Scientist: The target is the iron-siderophore uptake ABC transporter ATP-binding protein from Vibrio.

Target sequence: MVLAQQTPIVLLDEPTTYLDLAHQIDLLELLRTLNREQGHTIVAVLHDLNQACRYADHLIAFADGEIVAQGKPNTLISSDLVKQVFGLDSVIIEDPVSHTPMIVPRGNY

Starting minibinder: SEEIRRLLREALRGEPEAVAIMFVEELSREEFEDLGMLAAMRHALRIFERRARRNPRYRELAERMRRLYEEYRERVRRKRQ

Here is the predicted structure of the unmutated complex.
């Protein structure tokens, strides 16, 4: 019997931690290339919402032990969602490079 | 399922918010949820293992999460066949 080859799934937990910004971007670009060129399904846990919005094909927000939101960044991300899930008052603008959502925290200003 | 939720809630208490992202072309909603849950469980396991270095109660939590993670991962693998 010939076994069919399955698309590999790669799980990465905080792969950008301890990298400077340039190397974080290099890593995220590499992960995208692995998916686009070799068909790997890659799942990564990130803490940077704007990197997540720029690079994700699908984004999953997790809170209180459950998945509370998921979808494509352009459909999913709004100021209301960011407030509801992350407790952050923000303005959402368009990233001028990738045309994905960019979260701008309001803070006190 | 309830035990997983409780352990995830416990692990994430006091931790920075995190999101799972995927580089994929197309998966069903169930497949996205399964992979997201695996990522969350593995993240929680690493949190429990880190904490266990200073507090032995977290060793038991880490072991319980590890068993649940492996069982969940196996179920996901079977679905994908």
């Amino acid at each position: 019997m010939v076994l069919a080859q399955q698309t590999p799934i790669v799980l990465l937990d905080e792969p950008t931690t301890y990298l400077d910004l340039a190397h974080q971007i290099d890593l995220l670009e590499l992960l995208r290339t692995l998916n686009r060129e070799q068909g790997h399904t890659i799942v990564a846990v990130l803490h940077d919402l704007n990197q997540a919005c720029r690079y994700a094909d699908h984004l999953i927000a997790f809170a209180d032990g459950e998945i509370v939101a998921q979808g494509k960044p352009n459909t999913l991300i709004s100021s209301d969602l960011v407030k509801q899930v992350f407790g952050l008052d923000s303005v959402i603008i368009e990233d001028p490079v990738s045309h994905t959502p960019m979260i701008v925290p309001r803070g006190n200003y | 399922s309830e035990e997983i939720r409780r352990l995830l809630r416990e692990a994430l208490r006091g931790e920075p918010e995190a999101v799972a992202i995927m580089f994929v072309e197309e998966l069903s909603r169930e497949e996205f949820e399964d992979l997201g849950m695996l990522a969350a469980m593995r993240h929680a396991l690493r949190i429990f293992e880190r904490r266990a270095r200073r507090n032995p109660r977290y060793r038991e939590l880490a072991e319980r999460m590890r068993r649940l993670y492996e069982e969940y991962r196996e179920r996901v693998r079977r679905k994908r066949q």

All structures and binding outcomes here are computed, not measured.

Assess whether A18T+V19I+R29K+R80K is likely to gain or lose affinity. Binder A18 grazes target V45, L46 and H47, V19 contacts L46, L49, L59 and F86, R29 meets Q70, and R80 meets I9.

Colleague: Likely neither, so the start remains the working design. T18 gains a backbone hydrogen bond to target F62, but I19 loses L59 and both lysines make only faint contact. These changes may cancel.

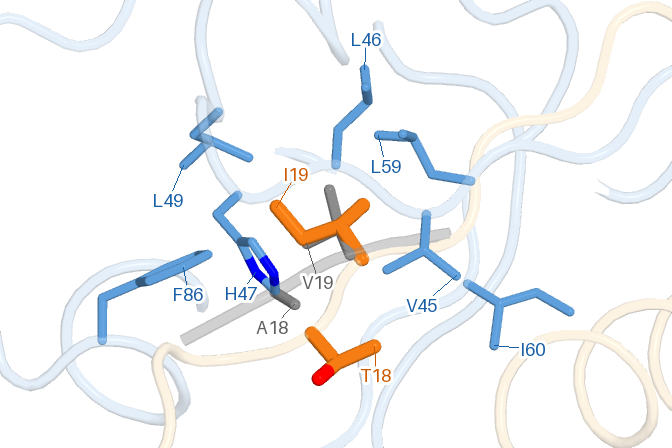
V19I and A18T near target V45, L46, L49 and F86, with old side chains gray, new ones orange and target residues blue. The close-ups each come from a single predicted structure, whose polar contacts are dashed; only those that persist from model to model count as bonds in the text.

Scientist: Would L8F improve the binder? L8 rests against target G65.

Colleague: Probably not; it looks worse. F8 still meets G65, but binder M37 loses target F62, and binder R46 loses its hydrogen bond to target D13. The larger ring may shift the fit.

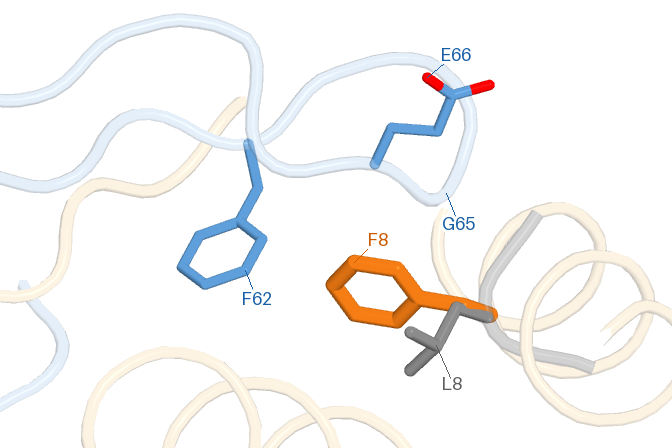
L8F beside target F62, G65 and E66.

Scientist: Is I21W+L35Q+A40V+R80S better, worse or the same? I21 bonds to target A44's backbone and contacts L46, A52 and A56. L35 touches target I9 and V43, A40 touches F62, and R80 touches I9.

Colleague: Far worse in the prediction, with no reliable placement. Tryptophan may crowd the site and glutamine may weaken a nonpolar contact, but their effects can't be separated.

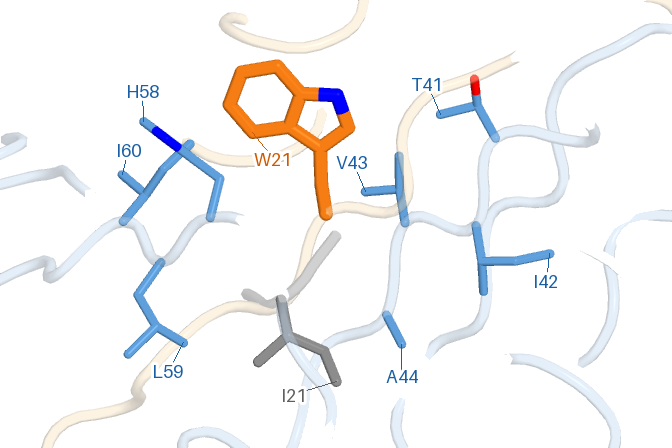
I21W near target V43, A44 and I60.

Scientist: Assess R46E. The arginine forms a salt bridge with target D13 and hydrogen-bonds to its backbone.

Colleague: Likely to lose much affinity. This mutation alone leaves the binding mode uncertain. Glutamate can supply neither interaction and would probably repel the aspartate.

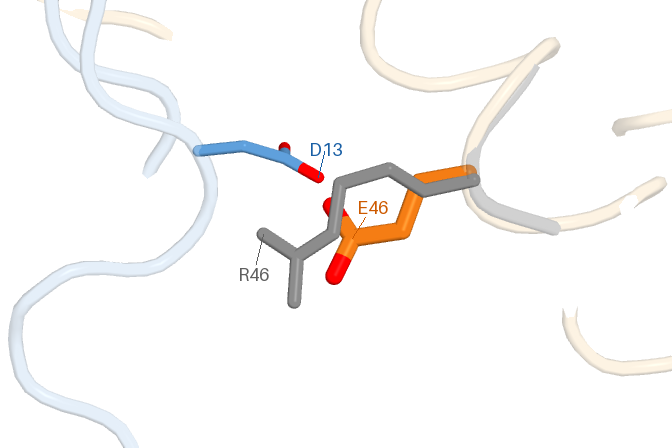
R46E, laid onto the earlier pose, beside target D13.

Scientist: Would E33R+A39L+R42M help? E33 touches target I67 and hydrogen-bonds to Q70. A39 skims target V43 and V45, and R42 skims L11 and D13.

Colleague: Probably not; it looks worse. L39 now packs against target V43 through V45, and M42 against L11 through D13. However, R33 loses the Q70 bond and binder M37 loses target F62, which may outweigh the added packing.

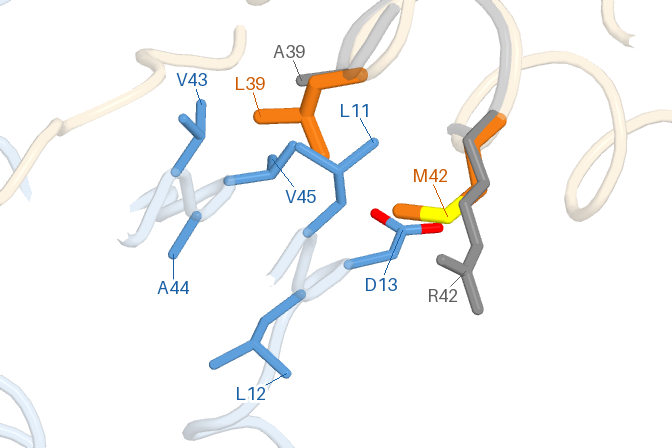
A39L and R42M near target L11 through D13 and V43 through V45.

Scientist: How does I21W+V24L+A40W+H43I compare? I21 and A40 sit at target A44 and F62. V24 contacts target T41 and D57, while H43 hydrogen-bonds to D13 and E14.

Colleague: The model makes it far worse and can't settle on a pose. Two tryptophans may overfill the interface, and isoleucine can't replace histidine's hydrogen bonds.

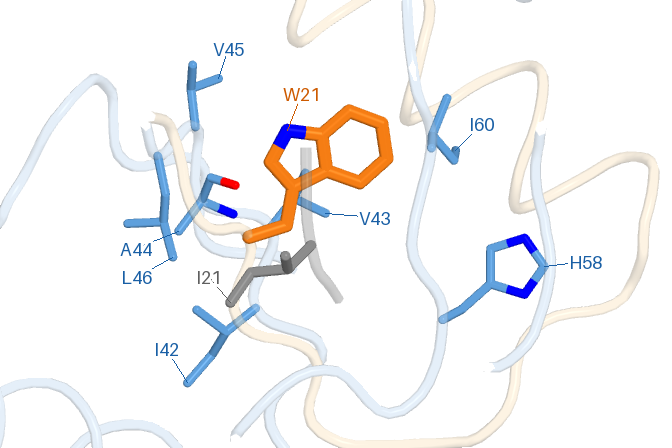
I21W, laid onto the earlier pose, near target A44, L46 and I60.

Scientist: Assess V19A+I21V+L38F+R46Y. V19 and I21 fill the nonpolar patch around target L46, L38 brushes target L11, and R46 pairs with D13.

Colleague: Likely a large affinity loss, with no dependable complex. Removing the salt bridge could be enough, and the smaller side chains at 19 and 21 may also leave gaps.

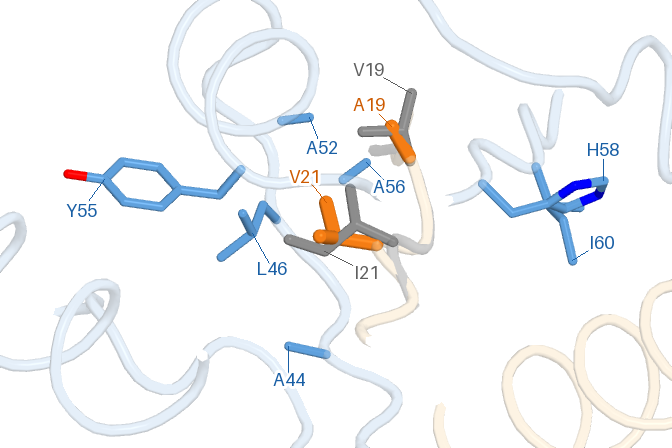
I21V and V19A near target L46, A52, Y55 and A56.

Scientist: Would L8D+A20E+I21V+M22L be an improvement? L8 meets target G65. A20, I21 and M22 make backbone bonds to target I60, A44, and D57 and H58, respectively.

Colleague: Probably not; it looks far worse, and its placement is unclear. Burying new negative charges beside nonpolar target residues is one plausible cause.

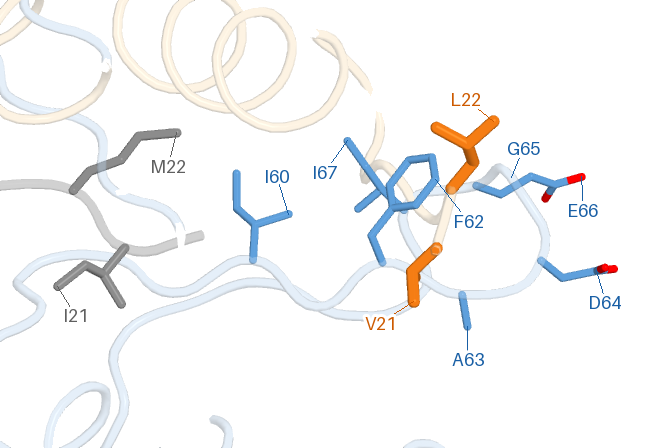
I21V and M22L, laid onto the earlier pose, with target I60 and F62 through I67.

Scientist: Is E17R+E33N+Y69D better, worse or the same? E17 contacts target H47 and F86, E33 contacts I67 and Q70, and Y69 grazes L11.

Colleague: Far worse, as modelled, without a trustworthy pose. Asparagine may fall short of Q70, and aspartate suits a leucine neighbor poorly, but the cause is unresolved.

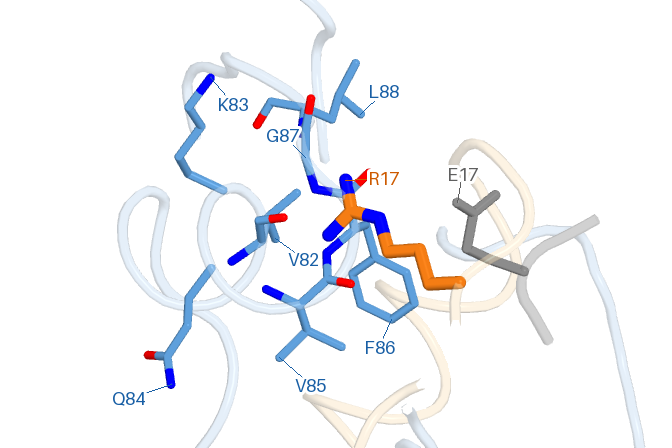
E17R, laid onto the earlier pose, near target V85 and F86.

Scientist: Assess A18I+M22I+R42M. A18 lies loosely by target V45, M22 packs against V43 and I60, and R42 only skirts L11 and D13.

Colleague: Likely a large affinity gain, making this the working design. I18 packs against target V45 and F62, and I22 keeps V43 and its backbone bonds. M42 covers target L11 through D13, and binder Y69 also settles onto L11. Isoleucine favors strands and may support the pairing while filling nonpolar space. R42M also appeared in a losing design, so it guarantees nothing alone.

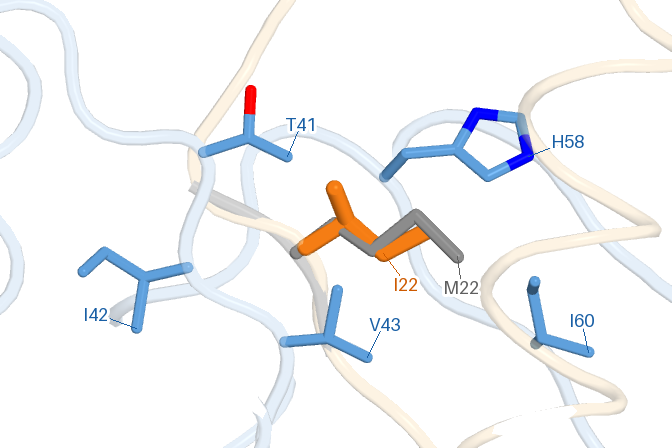
M22I near target V43, H58 and I60.

Scientist: Would R5G+I22N+L35M+R46W improve on that? R5 and R46 form salt bridges with target E66 and D13, while I22 and L35 both touch V43.

Colleague: Probably not; it looks far worse, with no convincing docked structure. Both salt bridges are removed and a nonpolar strand residue turns polar, any of which could hurt.

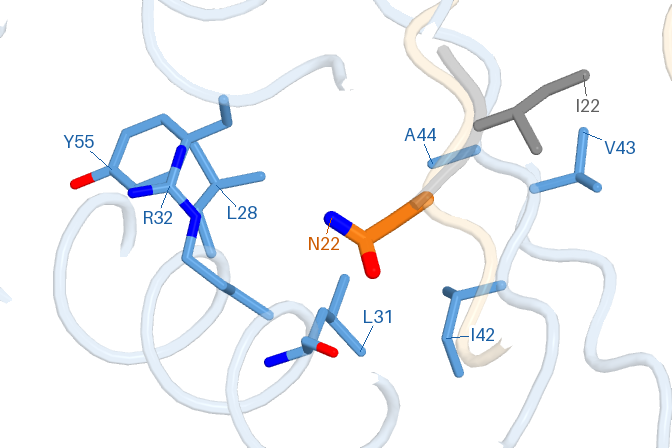
I22N, laid onto the earlier pose, near target I42, V43 and A44.

Scientist: Where does V24D stand against the working design? V24 touches target T41, and its backbone bonds to D57.

Colleague: It's predicted to be better and becomes the working design. D24 keeps both contacts and adds a hydrogen bond to T41. A carboxylate can accept a bond from threonine's hydroxyl, which valine's side chain cannot, and that probably explains the gain.

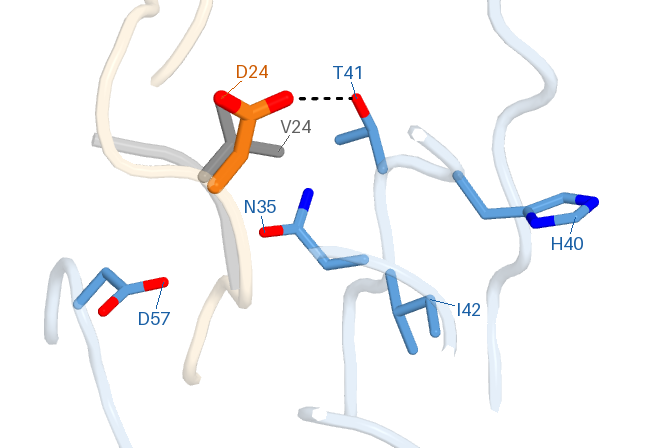
V24D beside target T41 and D57.

Scientist: Assess P16L+A20Y+E25G+F32Y. P16 brushes target H47, A20 contacts I60 and F62, E25 forms a salt bridge with R36 while close to D57, and F32 touches H58.

Colleague: Likely to lose affinity. Y20 adds target V45 and Y32 keeps H58, but G25 gives up the salt bridge, and binder I18 loses target V45 and H47. Tyrosine may be displacing that neighbor.

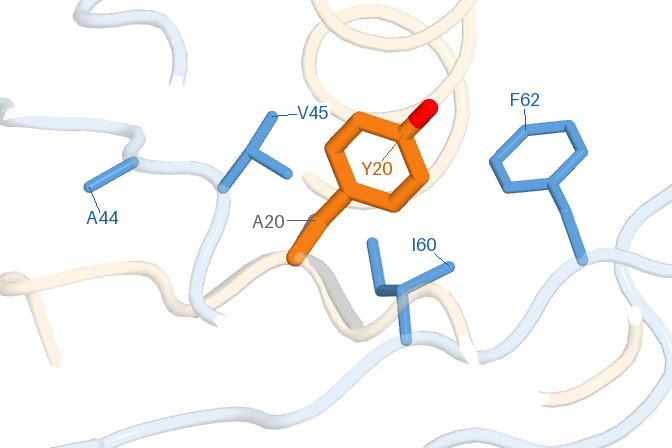
A20Y near target V45, I60 and F62.

Scientist: Would L12F+E17P+A20I+F32L make the binder better? L12 has no lasting target contact. E17 meets target H47 and F86, A20 meets I60 and F62, and F32 meets H58.

Colleague: Probably, yes, so it becomes the working design. F12 reaches target F62, D64 and G65, and P17 packs against A63, V85 and F86. I20 keeps its I60 backbone bond, L32 keeps H58, and binder I18 gains a backbone bond to target F62. Together these may outweigh the lost salt bridge between binder R5 and target E66.

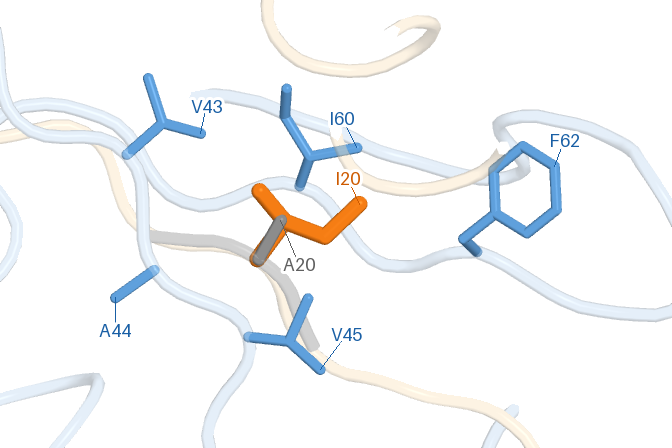
A20I near target V43, V45, I60 and F62.

Scientist: Is I21Y+D24N+L32M better, worse or the same? I21 packs against target L46, A52, Y55 and A56, D24 bonds to T41 and D57, and L32 touches H58.

Colleague: Worse, by prediction. Y21 reaches target L28 and Q51 and bonds to the D48 and A52 backbones, but loses Y55. N24 keeps both bonds and M32 adds target I60. Meanwhile, binder V19, I22 and R29 lose target L59, V43 and Q70, respectively. Contacts go both ways and don't clearly explain the decline.

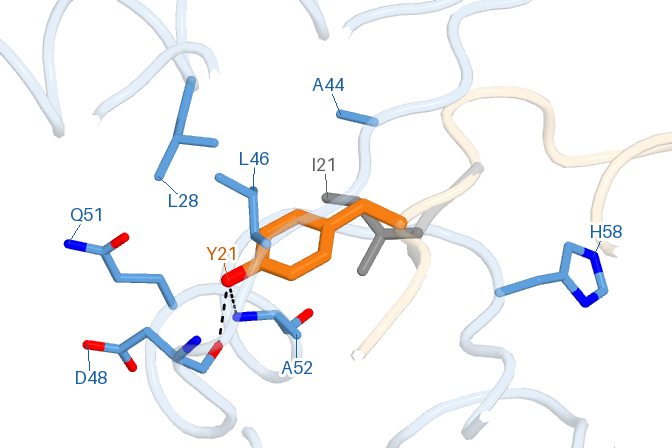
I21Y near target L28, L46, D48, Q51 and A52.

Scientist: Assess L27E. L27 only grazes target T41.

Colleague: Likely neither gain nor loss, so the working design stays. E27 is just as peripheral, which may be why the charge is tolerated.

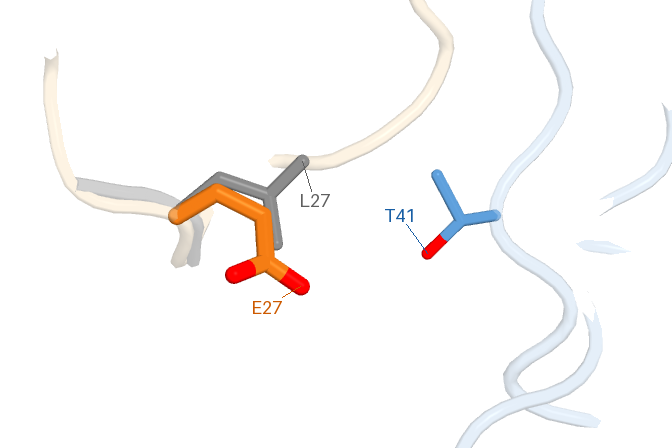
L27E beside target T41.

Scientist: Which design is best overall?

Colleague: The one carrying L12F+E17P+A18I+A20I+M22I+V24D+F32L+R42M, predicted to bind far better than the start, with a confidently modelled interface.

Its sequence is: SEEIRRLLREAFRGEPPIVIIIFDEELSREELEDLGMLAAMMHALRIFERRARRNPRYRELAERMRRLYEEYRERVRRKRQ

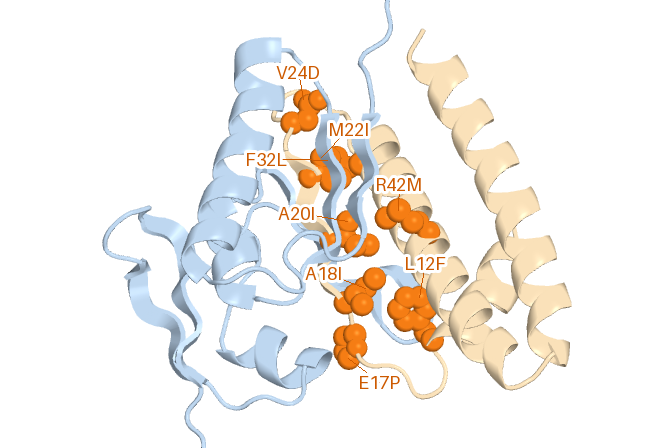
The final complex, with the target pale blue, the binder pale orange and the changed side chains as orange spheres.

Scientist: What does this target want from a binder?

Colleague: The predictions favor a binder strand at 18 through 23 that pairs its backbone with target I42, A44 and L46 on one side and D57, H58, I60 and F62 on the other. Branched nonpolar side chains suit 18 through 22, with F23 against target L31 and Y55. Binder F12, P17 and M42 extend the packing, though each arrives with other mutations.

The clearest polar preferences are arginine at 46, facing target D13, and aspartate at 24, facing target T41. Binder E25, E33 and H43 add contacts to target R36, Q70 and D13, while position 27 tolerates a charge.

The predictions disfavor glutamate at 46 and phenylalanine at 8. Every design replacing I21, or putting a charged or polar side chain at 20 or 22, also fares worse, although other mutations always accompany those changes.